The target is an NAD(P)H-dependent oxidoreductase from Cytobacillus.

Target sequence: MSVNIGIILGSTRVGRYSPAVGEWVKQIADKREDATFEIIDIAEFDLPFFCVTLMEDERVLRWNEAIAKCDGFIFIAQEYNHSITGALKNALDFGREPWNNKAAGIVSYGALGGARAAEHLRGILGELAIADVRTHPGLSIFTDWEERTTFNPADLHVPVVEKMMDEVVSWSAALKTVREK

Starting binder: MTREEYAEEILEAAREALPPSTVEEAREELEENIRDGLPLADLDPILTVFRYAARKHREALERAQ

Structure prediction before any mutation:
Amino acid sequence: MSVNIGIILGSTRVGRYSPAVGEWVKQIADKREDATFEIIDIAEFDLPFFCVTLMEDERVLRWNEAIAKCDGFIFIAQEYNHSITGALKNALDFGREPWNNKAAGIVSYGALGGARAAEHLRGILGELAIADVRTHPGLSIFTDWEERTTFNPADLHVPVVEKMMDEVVSWSAALKTVREK
Amino acid sequence: MTREEYAEEILEAAREALPPSTVEEAREELEENIRDGLPLADLDPILTVFRYAARKHREALERAQ
């Protein structure tokens, strides 16, 4: 059974690194024949700050439609101030039921691989009934970027990303059967 | 290994791979992460990446000879 995986870019600021990381993940993903992977850039949705009265906002409806089409996700998560970005948290808060009973993987980055952001994100995903897989690539600004500007990830990350993708595709297929009951 | 032992190993690798000013930034970030109580399971992948960077740096220097 084929599954659709959204690679979610979890930052919106000018100069953000998430597009380069996401494209690198997509290049690895595109070698697979067992799933389709699509980049979903939060920035393109121009989401408002969360408010319960905005659930019918056209931007929020577009966001929920994009999430609903996915069977699973790969979150590209920047660590900022110990946690994920405000932009990613906001986007997670707007997607309600379309998150439920789906799988996800986390690719985090930060000074030391974004480990704190990844740990925080796992708790949020649990609340959204998303099954996050164990394998977690973490990219360090100090070693995976040249001069802090040019993304140049260490080759050792590739097998970890591939293993995470195996897990995400497998769990996404399993959870698709749960949703289709 | 203890968190302190992980920190020293990471910084040893960083000194080999990175400019001194960047090593100092890494030290500050590492101290913050350890103060926040990062589990040993999260420190091990960090050490792995820094050791890899040190190894690639050594290999590049040898090729330039």

Every structure and binding effect described here is a computer prediction, not a measurement.

## Variant 1: position 46

On the matter of I46->Y, predicted binding suffers badly. In the starting design, I46 on the binder's third helix rests against the target's L112, a natural pairing of aliphatic side chains. With tyrosine, the binder no longer settles into a credible pose. I suspect the rigid ring and its hydroxyl are too much for this spot. The starting sequence remains the working design.

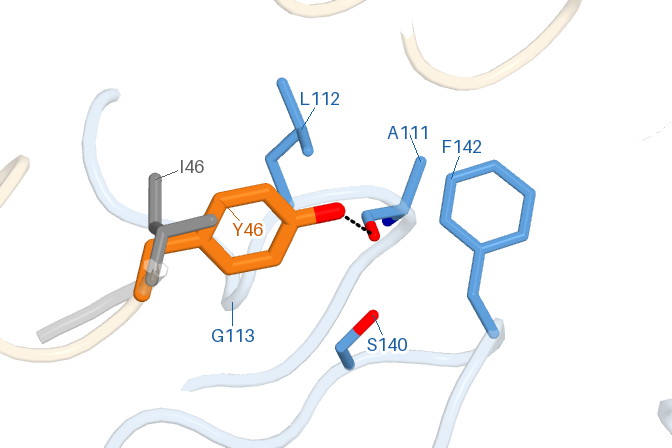
I46->Y near the target's A111, L112 and F142, with the old side chain in gray, the new one in orange and target residues in blue. Here and below, any dashes link polar atoms that lie close in one sampled model; only those that persist from model to model count as bonds in the text.

## Variant 2: positions 29, 32, 50 and 52

Here is the call for E29->D, E32->K, F50->Q and Y52->R: predicted binding is sharply down. On the binder's second helix, E29 lay against the target's A111, L112 and F142, and E32 formed a salt bridge with its R116. On the third, F50 covered the target's L112, F142 and T143, and Y52 its A154 and L156.

The variant has no reliable pose. Losing both aromatic rings and putting a positive charge beside an arginine are plausible costs, but we cannot separate them. The edits are dropped.

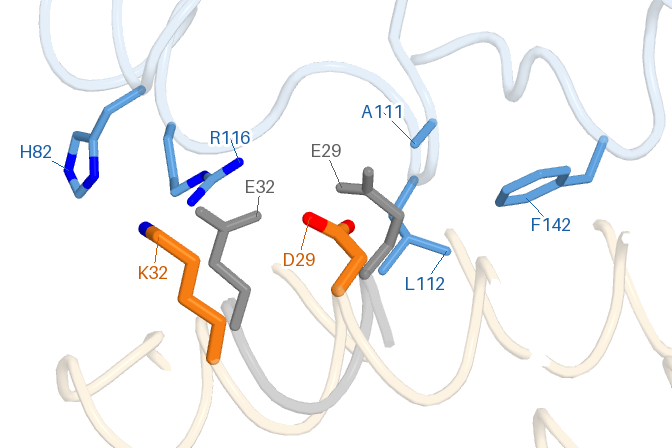
E29->D and E32->K near the target's L112, R116 and F142, with the variant superposed on the earlier design's pose.

## Variant 3: positions 18, 25, 29 and 42

The combination of L18->A, E25->D, E29->W and D42->N is likely to be very detrimental to binding, relative to the working design. The binder's L18, E25 and E29 all touched the target's F142, and E25 also paired with its R148. The binder's D42 sat on the target's A115, close to the like charge of E119.

Removing that charge looks reasonable, but the other edits shrink two side chains around F142 and greatly enlarge a third, which may spoil the fit. No trustworthy placement emerges, and nothing is kept.

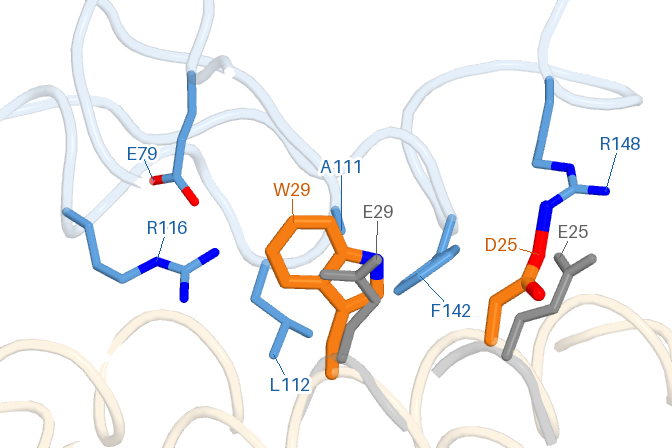
E29->W and E25->D near the target's A111, L112, F142 and R148.

## Variant 4: position 33

On the matter of N33->D, binding is predicted to suffer. The binder's N33 touched the target's L112 and hydrogen-bonded to its R116. One might expect aspartate to make that a salt bridge, yet the pose becomes uncertain. Perhaps a charge is costly next to leucine, particularly with the binder's acidic E29, E32 and D36 already nearby. Asparagine stays.

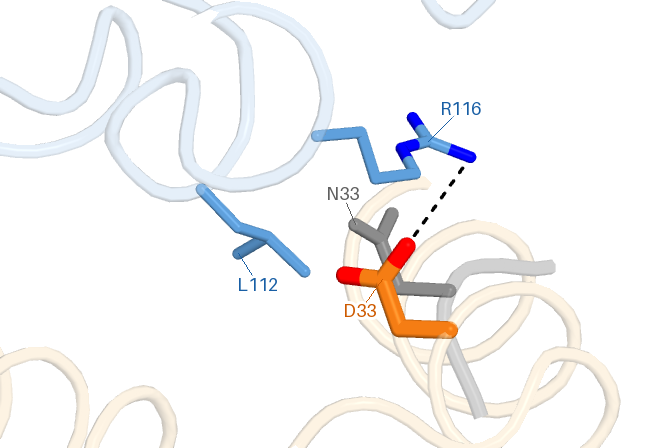
N33->D beside the target's L112 and R116.

## Variant 5: position 32

Here is the call for E32->D: computed binding is flat. Glutamate made a salt bridge to the target's R116, while aspartate, one methylene shorter, only grazes it. That bridge seems dispensable, perhaps because the binder's N33 and D36 also engage the arginine. The working design keeps E32.

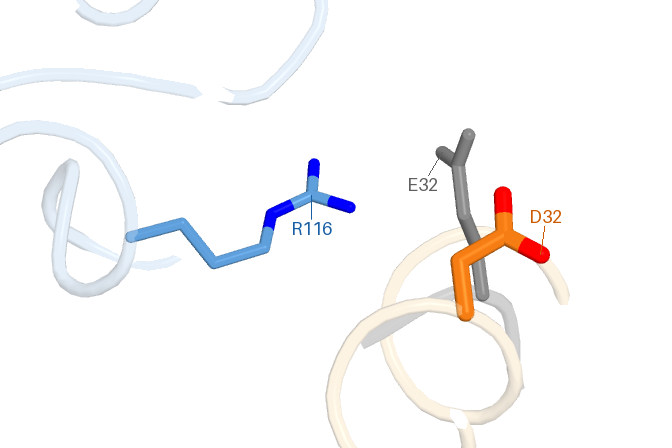
E32->D beside the target's R116.

## Variant 6: position 49

V49->Q is likely to benefit binding, relative to the working design. Valine, on the binder's third helix, simply leaned on the target's T143. Glutamine reaches a strand of the target, hydrogen-bonds to the backbone of G138 and also lies against H157. Meanwhile the binder's Y52 gains a hydrogen bond to the target's D155.

My reading is that this polar patch suits a long, neutral side chain that can both donate and accept hydrogen bonds. This variant becomes the working design.

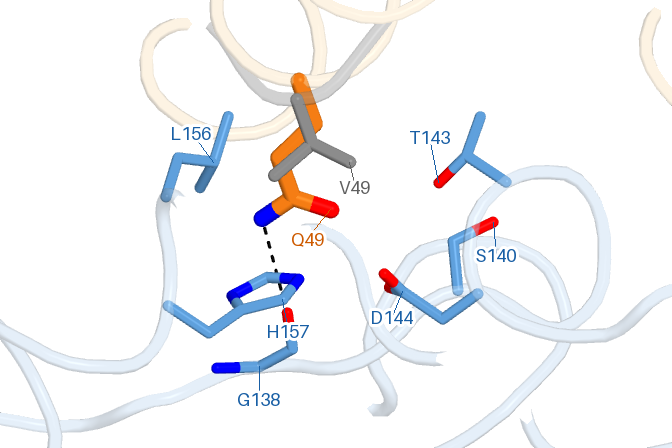
V49->Q among the target's G138, T143 and H157.

## Variant 7: positions 22, 33, 42 and 49

On the matter of T22->V, N33->A, D42->S and Q49->V, modelled binding suffers. The binder's V22 touches the target's F142 as threonine did, and S42 replaces a like-charge encounter with a hydrogen bond to the target's E119. But A33 gives up the hydrogen bond to the target's R116, and V49, now against the target's L156 and H157, cannot bond to G138.

Elsewhere, the binder's E29 takes over the R116 salt bridge from D36 but comes near the target's acidic E79, and F50 slips off the target's L112. Reversing the glutamine edit probably contributes, though it is not isolated here. We keep the Q49 design.

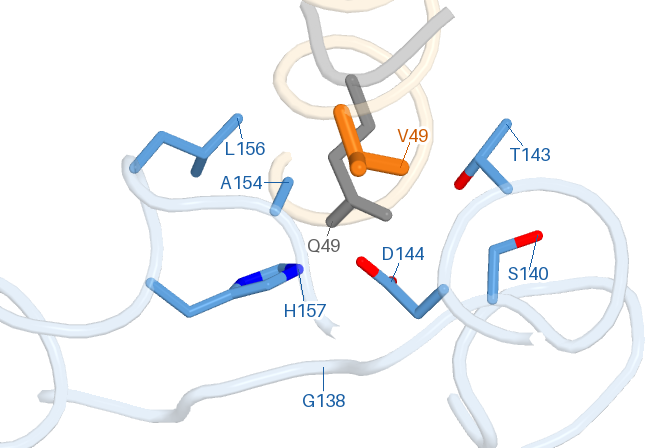
Q49->V near the target's G138, L156 and H157.

## Variant 8: position 32 again

Here is the call for E32->D, now alongside Q49: predicted binding is flat. In this working design, E32 already makes only a glancing contact with the target's R116, and aspartate does the same. There is little to gain or lose, and the edit is not retained.

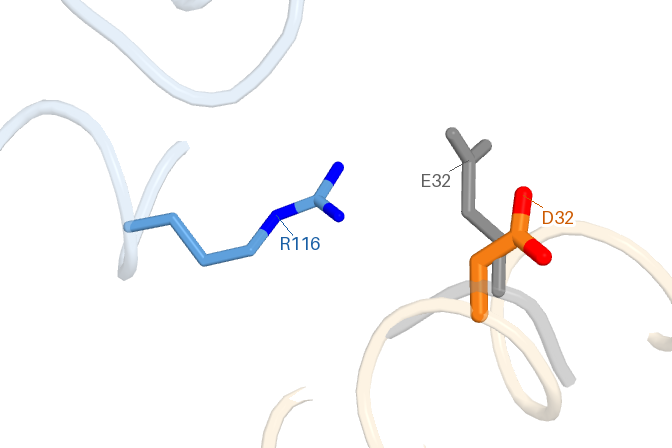
E32->D near the target's R116.

## Variant 9: positions 25, 26, 33 and 49

Together, E25->D, A26->N, N33->H and Q49->E are likely to harm binding severely. The binder's E25 and A26 lay against the target's F142, while E25, N33 and Q49 made polar links to its R148, R116 and G138, respectively.

There is no dependable pose to inspect. Glutamate has glutamine's shape but cannot donate a hydrogen bond, and asparagine brings polarity to a phenyl ring. Either could matter, as could the other two edits. The working design stands.

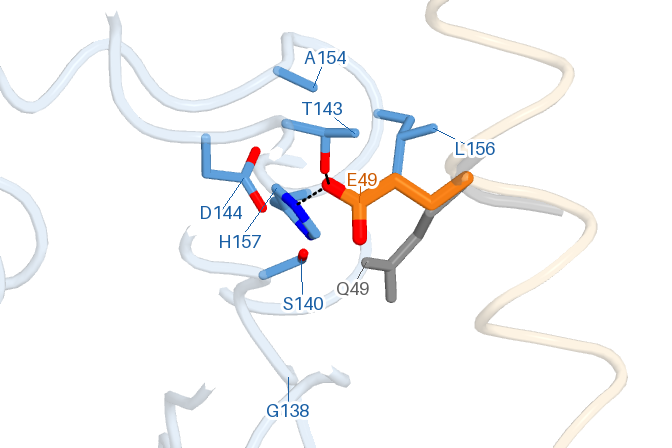
Q49->E near the target's G138, D144 and H157.

## Variant 10: positions 18, 26, 29 and 32

On the matter of L18->P, A26->V, E29->V and E32->D, predicted binding suffers heavily. Yet the contacts hardly change. The binder's P18 only brushes the target's F142, as leucine now does, and V26 still touches that ring. V29 keeps the target's A111, L112 and F142, and D32 loses an already faint contact with its R116.

The contacts do not explain the drop. Two valines, which favor helices less than the residues they replace, might strain the second helix, but that is a guess. None of these edits is carried forward.

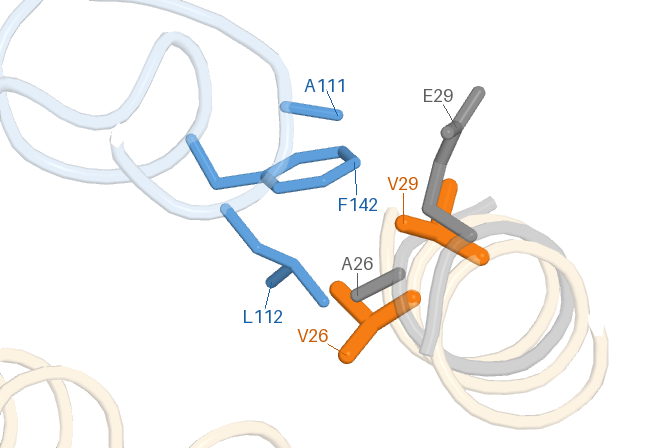
E29->V and A26->V beside the target's A111, L112 and F142.

## Variant 11: positions 25, 29, 46 and 53

Here is the call for E25->M, E29->K, I46->M and A53->G: binding is expected to be flat. The binder's M25 lies against the target's F142 and R148 without the salt bridge. K29 keeps the target's A111 and L112 but leaves F142, and M46 touches its L112 and G113. G53 loses the target's T143, while Q49 gains a hydrogen bond to its D144.

Even a charge reversal passes here, suggesting that positions 25 and 29 contribute largely through their aliphatic stems, though gains and losses could be cancelling. The working design is unchanged.

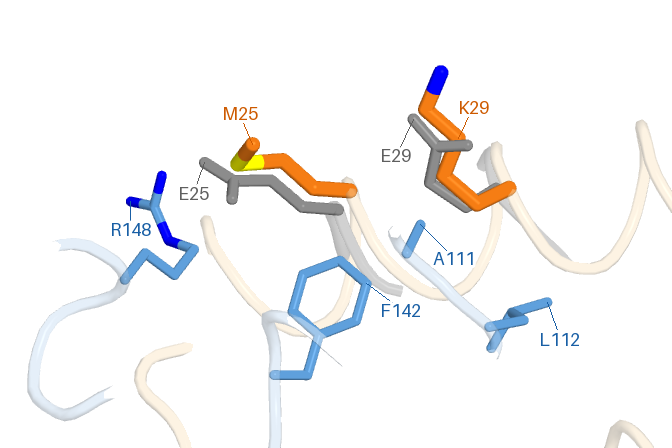
E29->K and E25->M near the target's A111, L112, F142 and R148.

## Variant 12: positions 22, 33, 46 and 50

The set T22->I, N33->A, I46->R and F50->Y is likely to be strongly detrimental to binding. The binder's T22 touched the target's F142, and N33, I46 and F50 all met its L112. The model cannot place this variant with confidence. Arginine and tyrosine would bring a charge and a hydroxyl to that hydrophobic patch, while alanine removes the bond to the target's R116. The blame cannot be divided, and all are discarded.

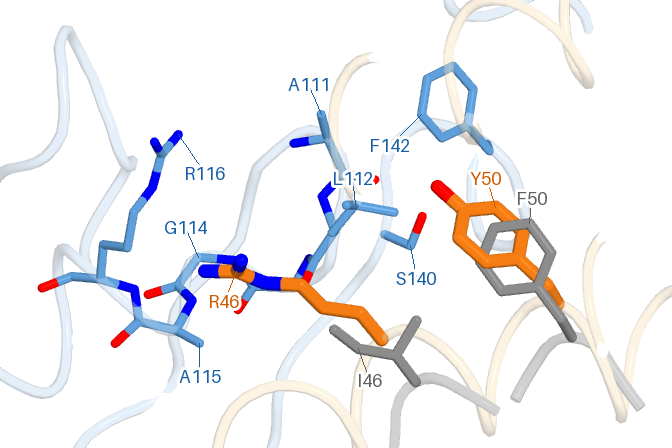
F50->Y and I46->R near the target's L112, R116 and F142, with the variant superposed on the earlier design's pose.

## Variant 13: positions 29, 33, 36 and 49

On the matter of E29->L, N33->A, D36->E and Q49->N, computed binding suffers greatly. The binder's L29 still meets the target's L112 and F142, and E36 preserves aspartate's hydrogen bond to its H82 and salt bridge to its R116. However, A33 scarcely reaches the target, and N49 only skims the patch where glutamine bonded to the target's G138.

The binder's F50 also leaves the target's L112, and Y52 loses its bond to the target's D155. Shortening the side chains at 33 and 49 may loosen both helices' hold. We stay with the working design.

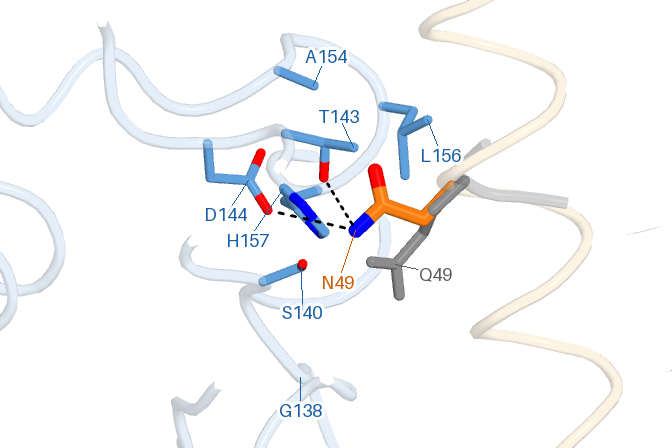
Q49->N near the target's G138, T143, D144, L156 and H157.

## Variant 14: position 52

Here is the call for Y52->H: modelled binding is flat. Histidine keeps tyrosine's hydrogen bond to the target's D155 and its contact with L156, but loses A154. The binder's K56 gains a salt bridge to D155, which may compensate. Either polar ring seems to serve, and the edit is not adopted on its own.

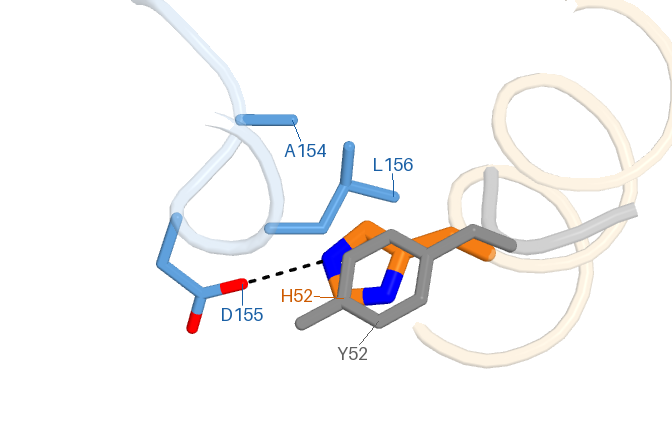
Y52->H beside the target's A154, D155 and L156.

## Variant 15: positions 26, 42, 43 and 52

Taken together, A26->I, D42->H, L43->F and Y52->H are likely to benefit binding. The binder's I26 offers the target's F142 more hydrophobic surface than alanine did. H42 keeps the contact with the target's A115 and hydrogen-bonds to its E119, where aspartate presented a like charge. F43, like the leucine before it, makes no lasting target contact, and H52 behaves as it did alone.

The binder's T22 gains a hydrogen bond to the target's R148, and E32 and L38 settle against its R116 and A115, respectively. The binder's E29 leaves F142, and Q49 gives up the G138 backbone but bonds to the target's T143, D144 and H157. Since Y52->H alone was neutral, I suspect positions 26 and 42, though neither edit is isolated. All four enter the working design.

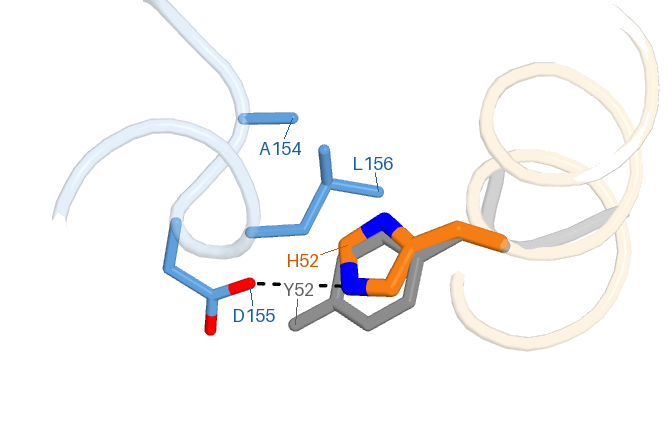
Y52->H near the target's A154, D155 and L156.

## Variant 16: position 26

On the matter of I26->N, predicted binding suffers severely. Asparagine still touches the target's F142 and even hydrogen-bonds to its R148. However, the binder's T22 and E25 both lose their links to R148, and E25 leaves F142. New contacts from the binder's L18 and L30 to F142, and from I34 to the target's L112, apparently do not compensate. A polar amide probably suits this aromatic surface poorly and unsettles its neighbors. Isoleucine stays.

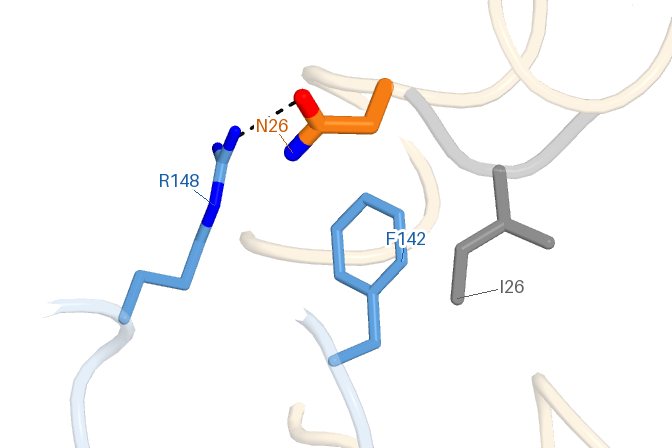
I26->N beside the target's F142 and R148, with the previous binder superposed on the new pose.

## What the target wants

The best design is variant 15, carrying A26->I, D42->H, L43->F, V49->Q and Y52->H. It is predicted to bind far better than the start, with a confidently modelled interface.

Final binder: MTREEYAEEILEAAREALPPSTVEEIREELEENIRDGLPLAHFDPILTQFRHAARKHREALERAQ

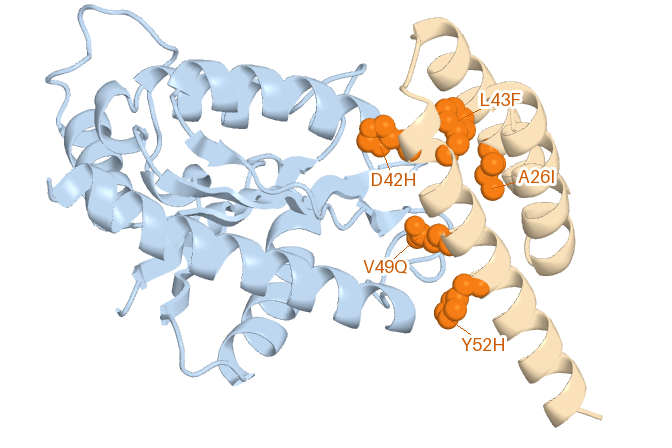
The final complex, with the target in pale blue, the binder in pale orange and side chains that differ from the start as orange spheres.

The predictions favor a hydrophobic center over the target's L112 and F142, supplied by the binder's I26, L30, I46 and F50 and flanked by the stems of E25 and E29. Position 26 does well with isoleucine, and position 46 with an aliphatic chain.

Around that center, they favor polar partners. The binder's N33 and D36 hold the target's R116, with D36 also bonding to its H82, while T22 and E25 meet its R148. Position 49 prefers glutamine's long, neutral amide, and position 52 accepts tyrosine or histidine against the target's D155 and L156. Histidine at 42 suits the target's E119, though it was only tried with other edits. Position 32 takes either acid.

The clearest things to avoid, on these predictions, are tyrosine at 46, aspartate at 33 and asparagine at 26. Shortening the side chain at 33 or 49, or making position 50 more polar, also looks risky, but that evidence comes mostly from combined edits.